A nanobody against GMP synthase from Phycisphaeraceae

The starting design is a 126-residue nanobody that sits with CDR2 against a loop of its target, the glutamine-hydrolyzing GMP synthase from Phycisphaeraceae, while CDR3 reaches across to a helix. All structures and binding effects described here come from computation rather than measurement.

Target sequence: MAIVVTEHHPLETAARLGEILRDHGHRLRVVKLHAGDSLPEDLDNIDGLVSMGGPMGVAETDQHDWIEPEMAFIKQAHDAGLPVTGICLGAQLIAKALGGEVATMDQPEIGWGEVETSFFGTVDPILFGVPWKTPQFHAHGDEVTKCPPGGTPIPLMSTKACKAQAFRVGMTTYGFQFHFEWNRELIGTFLETFKDWVTRSGFDADRVRSECDSRYDLYRHIGDRLCENLSTLVYPLDKRRSA

Starting nanobody: QVQLVESGGGLVQAGDSLRLSCAASGRTVSDYYMAWFRQAPGKEREFVAAITAGGRTTYYADSVRGRFTISKDNAKNTVNLRMNSLKSEDTAIYYCAAVKFVPAGSHKIPGIYDYWGQGTQVTVSS

Predicted starting complex, target first:
């Protein structure tokens, strides 16, 4: 039995979420869609799904032949009651697959920013031990503009720029628009690799990198708490045995 | 290198249609994410429409949605903008732009595009 992890870019792995899932005894099956790997044909021996980030747009199905199949797989897993988590692009794929809407922002959200918890976030167990304002890392130009039906009346977390920073659909499907899973090295590599995009979008890549010195430690501790909550509450080993 | 040359601009009356064309040389349009931007006097350059390299996914500014259509013609190596129901507010210099890669959500940002044409004037009189 394994959790399927879909990857869309070499840099955007499960990172600390993957490490913490493995530390809790979960087996991960990585599917590198950007490298031509095929999705599983069915849900046999699958405990859940984690969909990672990437620089692709959900609407660009003519550019990436894996988008429609992945959305179908997400819906299949969700409808079967399997846990599903999406980060960044993965959150947008979940939203689109389950009846939400995704659209382009007027201005990308890039760098360090505080994510605020809504009332519905304060009562969701996934945010246990997560402060109501938390510094997180942002790297997106699209956003979920309408969350799927079957969740809370408003999203679990937001920023001023993006209303749907975290959302739930049904019992165990979660989307997170921000990155909580990246380590310091990956943040640095992202800023180097995408420096032109960051700069052309109007952000100062060097300033964002220097802010790691004051922001990263708290960011990491809060992100590790979120990874622990996901691993124990959304992907518990006991649920895998009952399935 | 890609060189882009716009054509098809002119003076028209409100309600008319106009078709802009952007001819590419050096590389095929099928390799590039292509867009149209416009700039009215005293205003910043604004996004109009974009089309993916594959040619089937398109984006439009809200002000032109339903009136303008972007398309590619691979045989002629052009990107076209068909403009229907023109309004005086559509008066601007229209620019064609190209880039190989656009991170999601960035197609509206002029600075993302590597190659630009010199522009063609569209004037809509009432």
């Amino acid at each position: 039995m394994a959790i399927v992890v879909t990857e869309h870019h070499p840099l955007e792995t499960a990172a600390r979420l993957g490490e913490i899932l493995r530390d809790h005894g979960h087996r991960l099956r990585v599917v590198k869609l950007h490298a031509g790997d095929s999705l599983p044909e069915d849900l046999d021996n699958i405990d859940g799904l984690v969909s990672m980030g990437g620089p692709m747009g959900v609407a660009e199905t003519d550019q990436h032949d894996w988008i429609e199949p992945e959305m179908a797989f997400i819906k299949q897993a969700h409808d079967a009651g399997l846990p599903v988590t999406g980060i960044c692009l993965g959150a947008q794929l979940i939203a689109k697959a389950l009846g939400g809407e995704v659209a382009t922002m007027d201005q990308p959200e890039i760098g360090w920013g505080e994510v605020e918890t809504s009332f519905f976030g304060t009562v969701d167990p996934i945010l246990f031990g997560v402060p109501w304002k938390t510094p997180q890392f942002h790297a997106h130009g699209d956003e979920v503009t309408k969350c799927p039906p079957g969740g809370t009346p408003i999203p679990l977390m937001s920023t001023k720029a993006c209303k749907a920073q975290a959302f739930r659909v049904g019992m165990t499907t979660y989307g997170f628009q921000f990155h909580f899973e990246w380590n310091r090295e990956l943040i640095g590599t992202f800023l180097e690799t995408f420096k032109d995009w960051v700069t052309r979008s109007g952000f100062d890549a060097d300033r964002v990198r220097s802010e790691c010195d004051s922001r990263y430690d708290l960011y990491r501790h809060i992100g590790d708490r979120l990874c622990e909550n996901l691993s124990t509450l959304v992907y518990p080993l006991d649920k895998r045995r009952s399935a | 290198q890609v060189q882009l040359v716009e054509s098809g601009g002119g003076l028209v009356q409100a309600g008319d249609s106009l078709r802009l064309s952007c001819a590419a040389s050096g590389r095929t349009v099928s390799d590039y994410y292509m867009a149209w931007f416009r700039q009215a006097p005293g205003k910043e350059r604004e996004f109009v429409a974009a089309i993916t390299a594959g040619g089937r996914t398109t984006y439009y500014a809200d002000s032109v949605r339903g009136r303008f259509t972007i398309s590619k013609d691979n045989a002629k190596n052009t990107v076209n903008l068909r403009m229907n129901s023109l309004k005086s507010e559509d008066t601007a210099i229209y620019y064609c732009a190209a880039v190989k890669f656009v991170p999601a959500g960035s197609h509206k940002i002029p600075g993302i595009y590597d190659y630009w044409g010199q522009g063609t004037q569209v004037t809509v009189s009432s």

Numbering is sequential along each chain, not by an antibody scheme. CDR2, helped by Tyr33 of CDR1, hydrogen bonds to the target's Ala59, Glu60, Asp62 and Gln63. CDR3 meets the target at Pro55, Met56, Thr104, Asp106, Pro108 and Asp142, and at the helical Trp197, Arg200 and Ser201. Each variant is built on, and compared with, the best design so far, called the parent.

1. Gly55Phe is predicted to weaken the interaction. In CDR2, Gly55 hydrogen bonds through its backbone to target Asp62, whereas phenylalanine only grazes that residue. The binder's Tyr59 also stops packing on target Glu60. A large nonpolar ring probably has little to offer beside a carboxylate, and the parent stays.

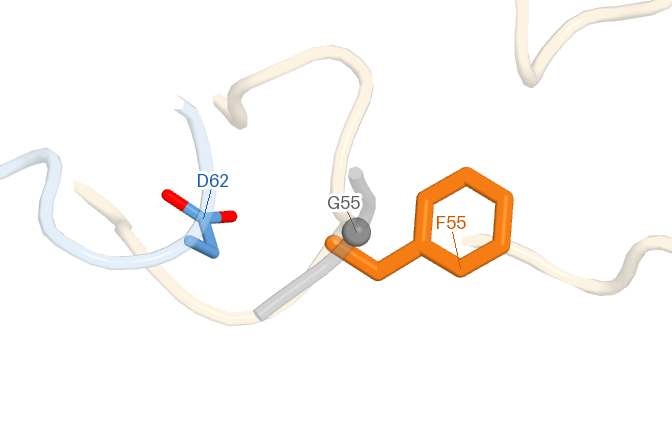
Gly55Phe beside target Asp62, with the old side chain gray, the new one orange and target residues blue. Here and below, any dashes link polar atoms that lie close in one sampled model; the text counts only contacts that most of the models share.

2. For Gly105Ser/His107Phe, predicted binding moves little either way. In CDR3, the backbone hydrogen bond from Gly105 to target Asp142 gives way to a serine that bonds to the same aspartate and packs on target Thr104. Phe107 rests on that threonine as histidine did. Other CDR3 contacts appear while several to target Glu60 vanish, perhaps cancelling out, and neither replacement is kept.

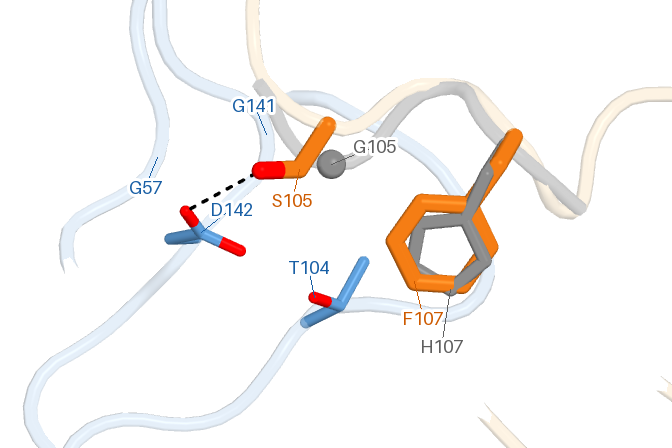
Gly105Ser/His107Phe with target Gly57, Thr104, Gly141 and Asp142.

3. Gly105Asn is judged a much poorer binder in the prediction. Glycine's backbone bond to target Asp142 has no counterpart to inspect, because the variant cannot be placed reliably. Since serine is accommodated here, the likely trouble is that the larger amide does not fit. It is discarded.

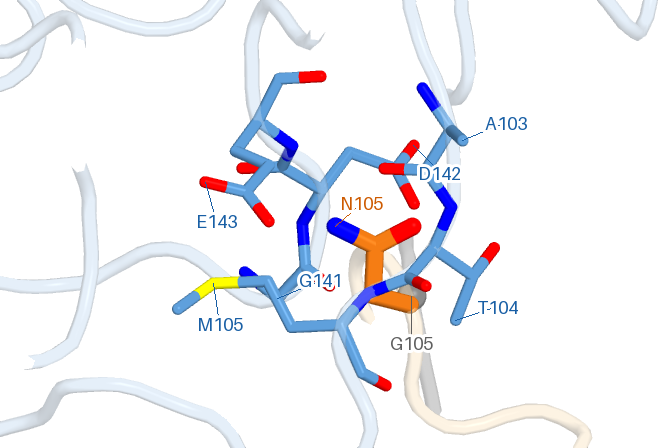
Gly105Asn laid onto the parent's pose, near target Thr104, Gly141 and Asp142.

4. Thr52Gly/His107Tyr is expected to engage the target far less strongly than the parent. Thr52 in CDR2 packs on target Glu60 and Gln63 and hydrogen bonds to Asp62; glycine keeps only a faint touch on Gln63. The binder's Gly54 and Tyr59 lose hydrogen bonds too, although Tyr107 adds one to target Thr104. Removing the threonine looks the likelier cause, but the replacements are not tested apart. Both are dropped.

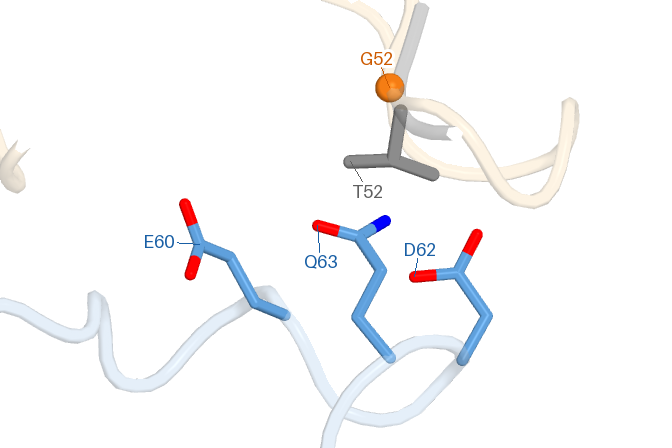
Thr52Gly with target Glu60, Asp62 and Gln63.

5. Against the parent, Gly105Arg loses heavily on predicted affinity. One might imagine arginine replacing glycine's backbone bond to target Asp142 with a salt bridge, yet no dependable binding mode emerges. As with asparagine, size seems to count for more than chemistry, so glycine stays.

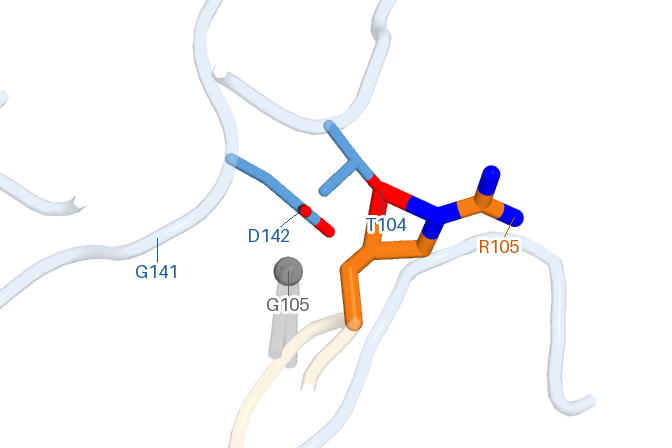
Gly105Arg with target Thr104, Gly141 and Asp142.

6. Computed affinity after Thr52Asp/Tyr59Arg is much lower. In the parent, Thr52 hydrogen bonds to target Asp62, and Tyr59 both bonds to and packs on target Glu60. The variant has no trustworthy pose. An aspartate between these carboxylates may be repelled, and arginine lacks tyrosine's ring, but the blame cannot be divided. The pair is set aside.

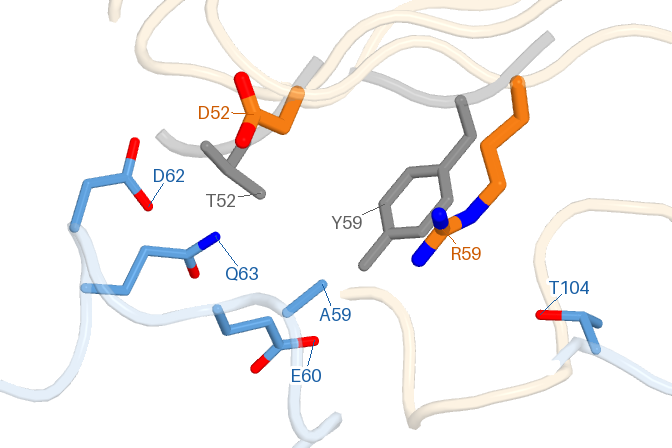
Thr52Asp/Tyr59Arg with target Ala59, Glu60, Asp62 and Gln63.

7. With Gly111Asn, the modelled interaction benefits. This CDR3 position keeps its backbone hydrogen bond to target Arg200, and the new side chain packs against that arginine as well. Adding contact without giving up the bond plausibly explains the gain. This variant becomes the parent.

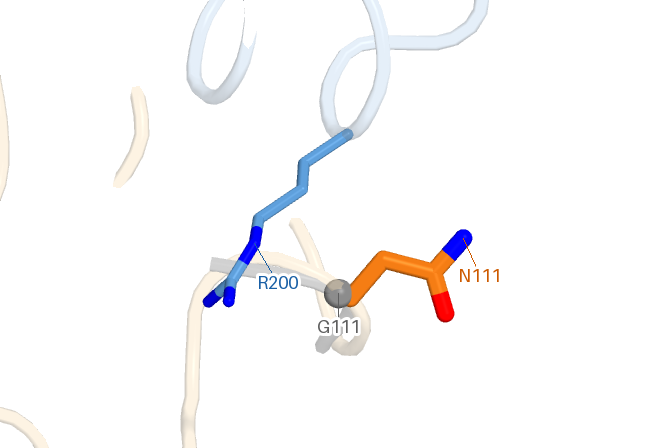
Gly111Asn beside target Arg200.

8. Tyr59Met/Tyr113Met sends predicted binding sharply downward. Met59 makes no lasting contact where tyrosine bonded to and packed on target Glu60, and the binder's Thr52 and Gly54 lose contacts too. Position 113 in CDR3 only brushes target Arg200, before and after. The contacts point to the loss of Tyr59, though Tyr113 could matter for loop shape. Neither replacement goes forward.

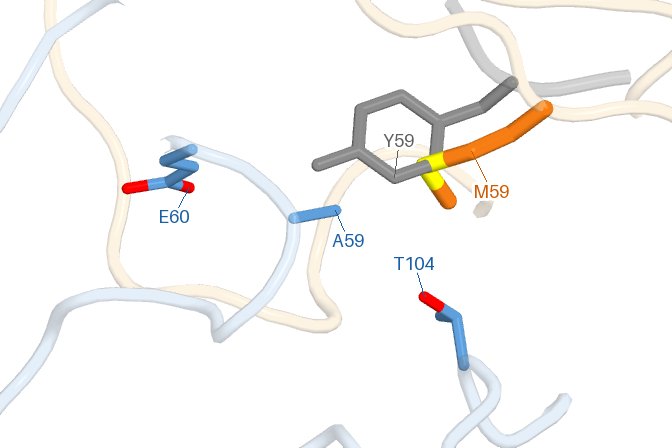
Tyr59Met with target Ala59, Glu60 and Thr104.

9. Ser106Lys comes out as a severely impaired binder in the model. Ser106 in CDR3 hydrogen bonds to target Trp197, and with lysine there the complex is no longer predicted with confidence. A long, charged side chain probably cannot occupy the spot that suits a small hydroxyl. Serine is retained.

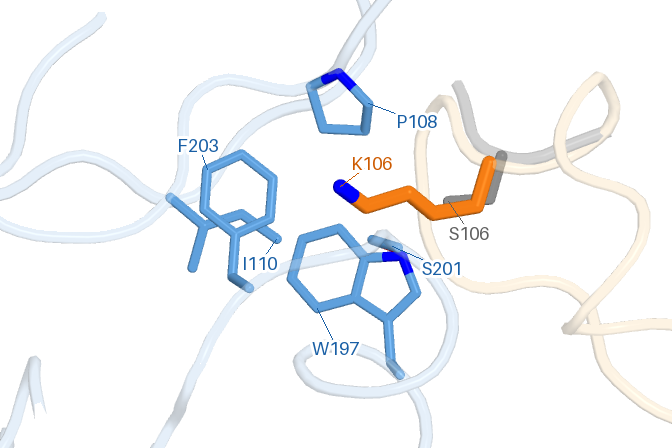
Ser106Lys laid onto the parent's pose, near target Pro108, Trp197, Ser201 and Phe203.

10. Tyr33Trp is predicted to hold the target less tightly than the parent does. Tryptophan still packs on target Glu60 but lacks tyrosine's hydrogen bond to it, and the binder's Thr52 and Thr57 stop packing on that glutamate. The phenolic hydroxyl seems to matter, and the wider ring may disturb CDR2. Tyrosine stays.

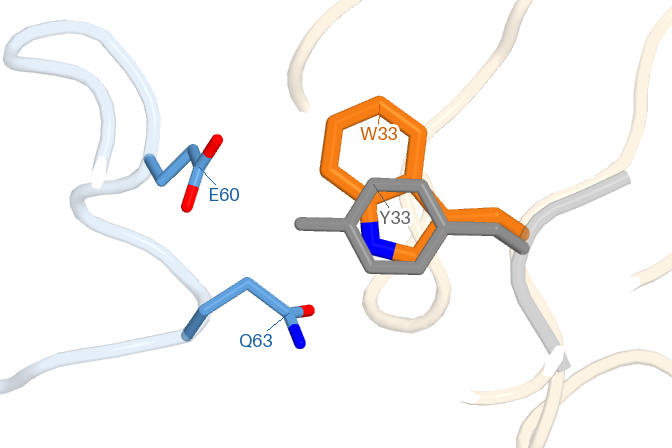
Tyr33Trp with target Glu60 and Gln63.

11. Gly105Ser, on its own, roughly ties with the parent on predicted affinity. Serine again hydrogen bonds to target Asp142, in place of glycine's backbone bond, and packs on target Thr104. Further along CDR3, Asn111 loses its backbone bond to target Arg200 and Ile112 its packing there. Serine appears to fit without net benefit and is not adopted.

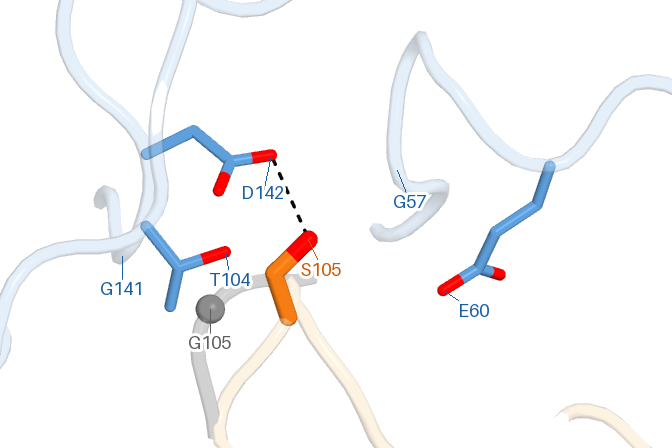
Gly105Ser with target Thr104, Gly141 and Asp142.

12. Expected affinity following Arg56Lys is essentially unchanged. Both residues at this CDR2 position pack on target Asp62 and hydrogen bond to it through the backbone. Neither forms a salt bridge, which suggests that the particular charged tip matters little. The parent stands.

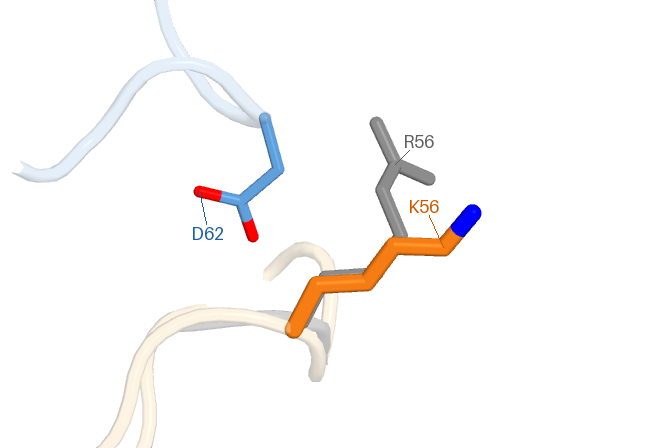
Arg56Lys beside target Asp62.

13. The predicted interaction suffers with Ile109Met. Isoleucine in CDR3 packs on both Pro108 and Ser201 of the target, while methionine keeps only the serine. The branched side chain apparently fills this space better than a flexible, linear one, and it is retained.

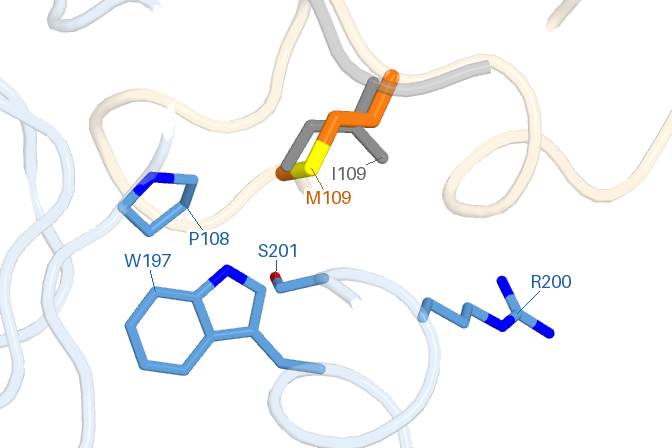
Ile109Met with target Pro108, Trp197, Arg200 and Ser201.

14. For Ile109Gly, computed binding falls steeply. Glycine has no side chain to lay against target Pro108 and Ser201, and the variant finds no convincing pose. Taken with the methionine result, this suggests that isoleucine's packing helps anchor CDR3. The parent is unchanged.

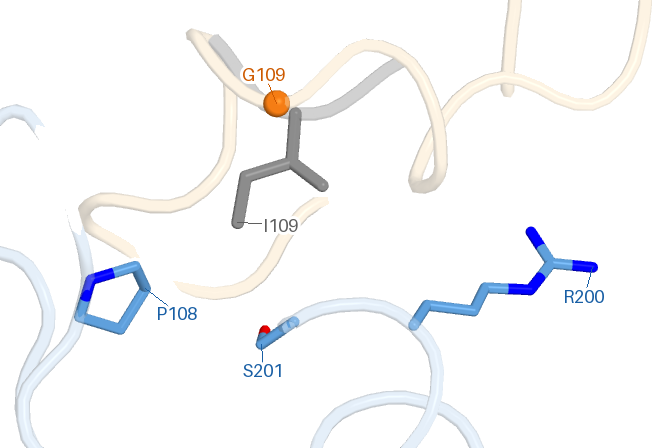
Ile109Gly with target Pro108, Arg200 and Ser201.

15. Ile112His is predicted to be about an equivalent binder. Histidine keeps this CDR3 position's packing on target Arg200 but loses the backbone bond to it. In exchange it packs on target Trp197 and hydrogen bonds to target Ser201. The trade looks even, and isoleucine stays.

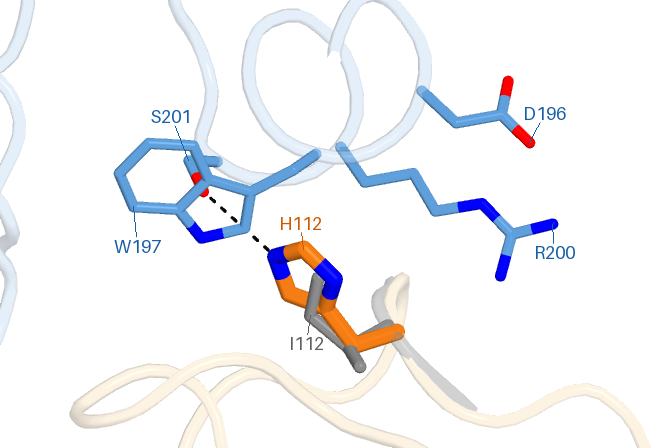
Ile112His with target Trp197, Arg200 and Ser201.

16. Gly54Ala engages the target more strongly than the parent, according to the model. Alanine preserves the backbone hydrogen bond from CDR2 to target Gln63 and adds packing on target Asp62. A backbone bond to that aspartate is lost at the binder's Gly55 and gained at its Thr57. The methyl probably fills a small gap and may steady the loop. This becomes the parent.

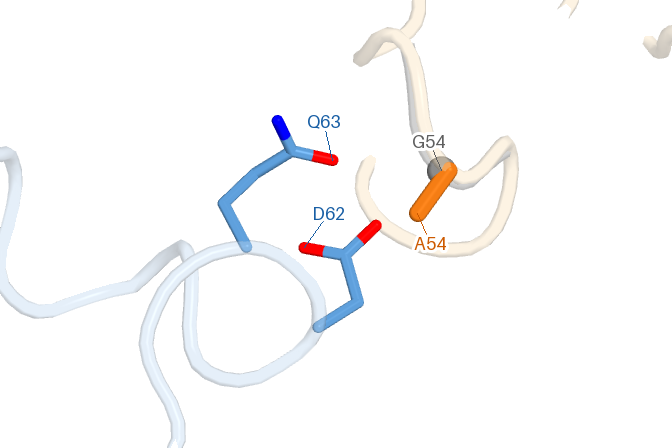
Gly54Ala with target Asp62 and Gln63.

17. Against that parent, Arg56Gly/Ala104Gly wins on predicted affinity. The binder's Gly56 keeps the backbone bond to target Asp62 but gives up arginine's packing, and its Thr57 loses a backbone bond to the same aspartate. In CDR3, Gly104 keeps alanine's backbone-to-backbone bond with target Pro55. The contacts do not explain the gain, and neither replacement can be credited alone. Both are kept.

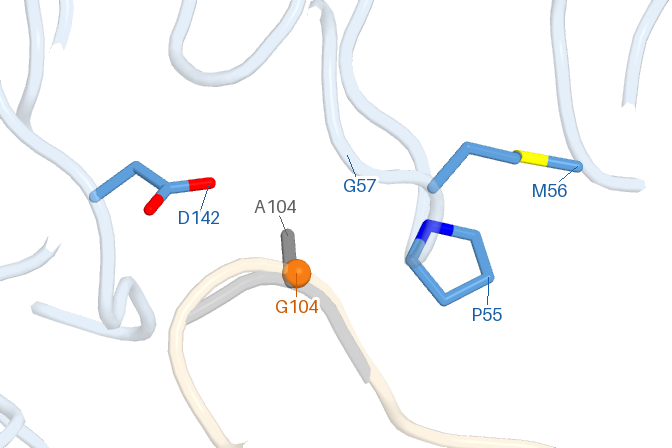
Ala104Gly with target Pro55, Met56, Gly57 and Asp142.

The best design overall is Gly54Ala/Arg56Gly/Ala104Gly/Gly111Asn. It has a confidently modelled interface and is predicted to bind far better than the starting nanobody.

Final nanobody: QVQLVESGGGLVQAGDSLRLSCAASGRTVSDYYMAWFRQAPGKEREFVAAITAAGGTTYYADSVRGRFTISKDNAKNTVNLRMNSLKSEDTAIYYCAAVKFVPGGSHKIPNIYDYWGQGTQVTVSS

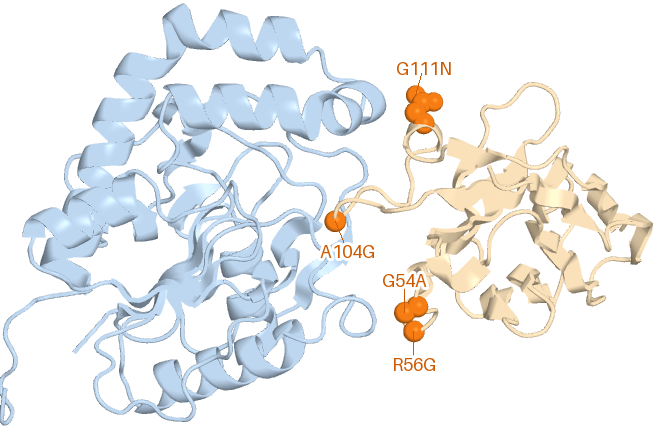
The whole final complex, with the target pale blue, the binder pale orange and side chains that differ from the start as orange spheres.

Around the target's Glu60, Asp62 and Gln63, the predictions favor neutral hydroxyl-bearing side chains on the binder: Tyr33, Thr52, Thr57 and Tyr59. The evidence for Thr52 and Tyr59 comes from paired replacements, and for Thr57 from contacts alone. They also favor a compact CDR2 turn, with Ala54 and Gly55. Binder positions 56 and 104 appear to work through their backbones and can both be glycine.

In CDR3, the predictions favor glycine or serine at 105 against target Asp142, serine at 106 against target Trp197, and branched Ile109 between target Pro108 and Ser201. Target Arg200 is met by Asn111, the backbone of Ile112 and a salt bridge from Asp114. The binder's Lys108 pairs with target Asp106, though neither salt bridge is tested. Position 112 also accepts histidine. The things to avoid are bulk at binder positions 55, 105 and 106, loss of the hydroxyls facing the acidic loop, and loss of the packing at 109. The predicted gains come from small adjustments that leave these anchors in place.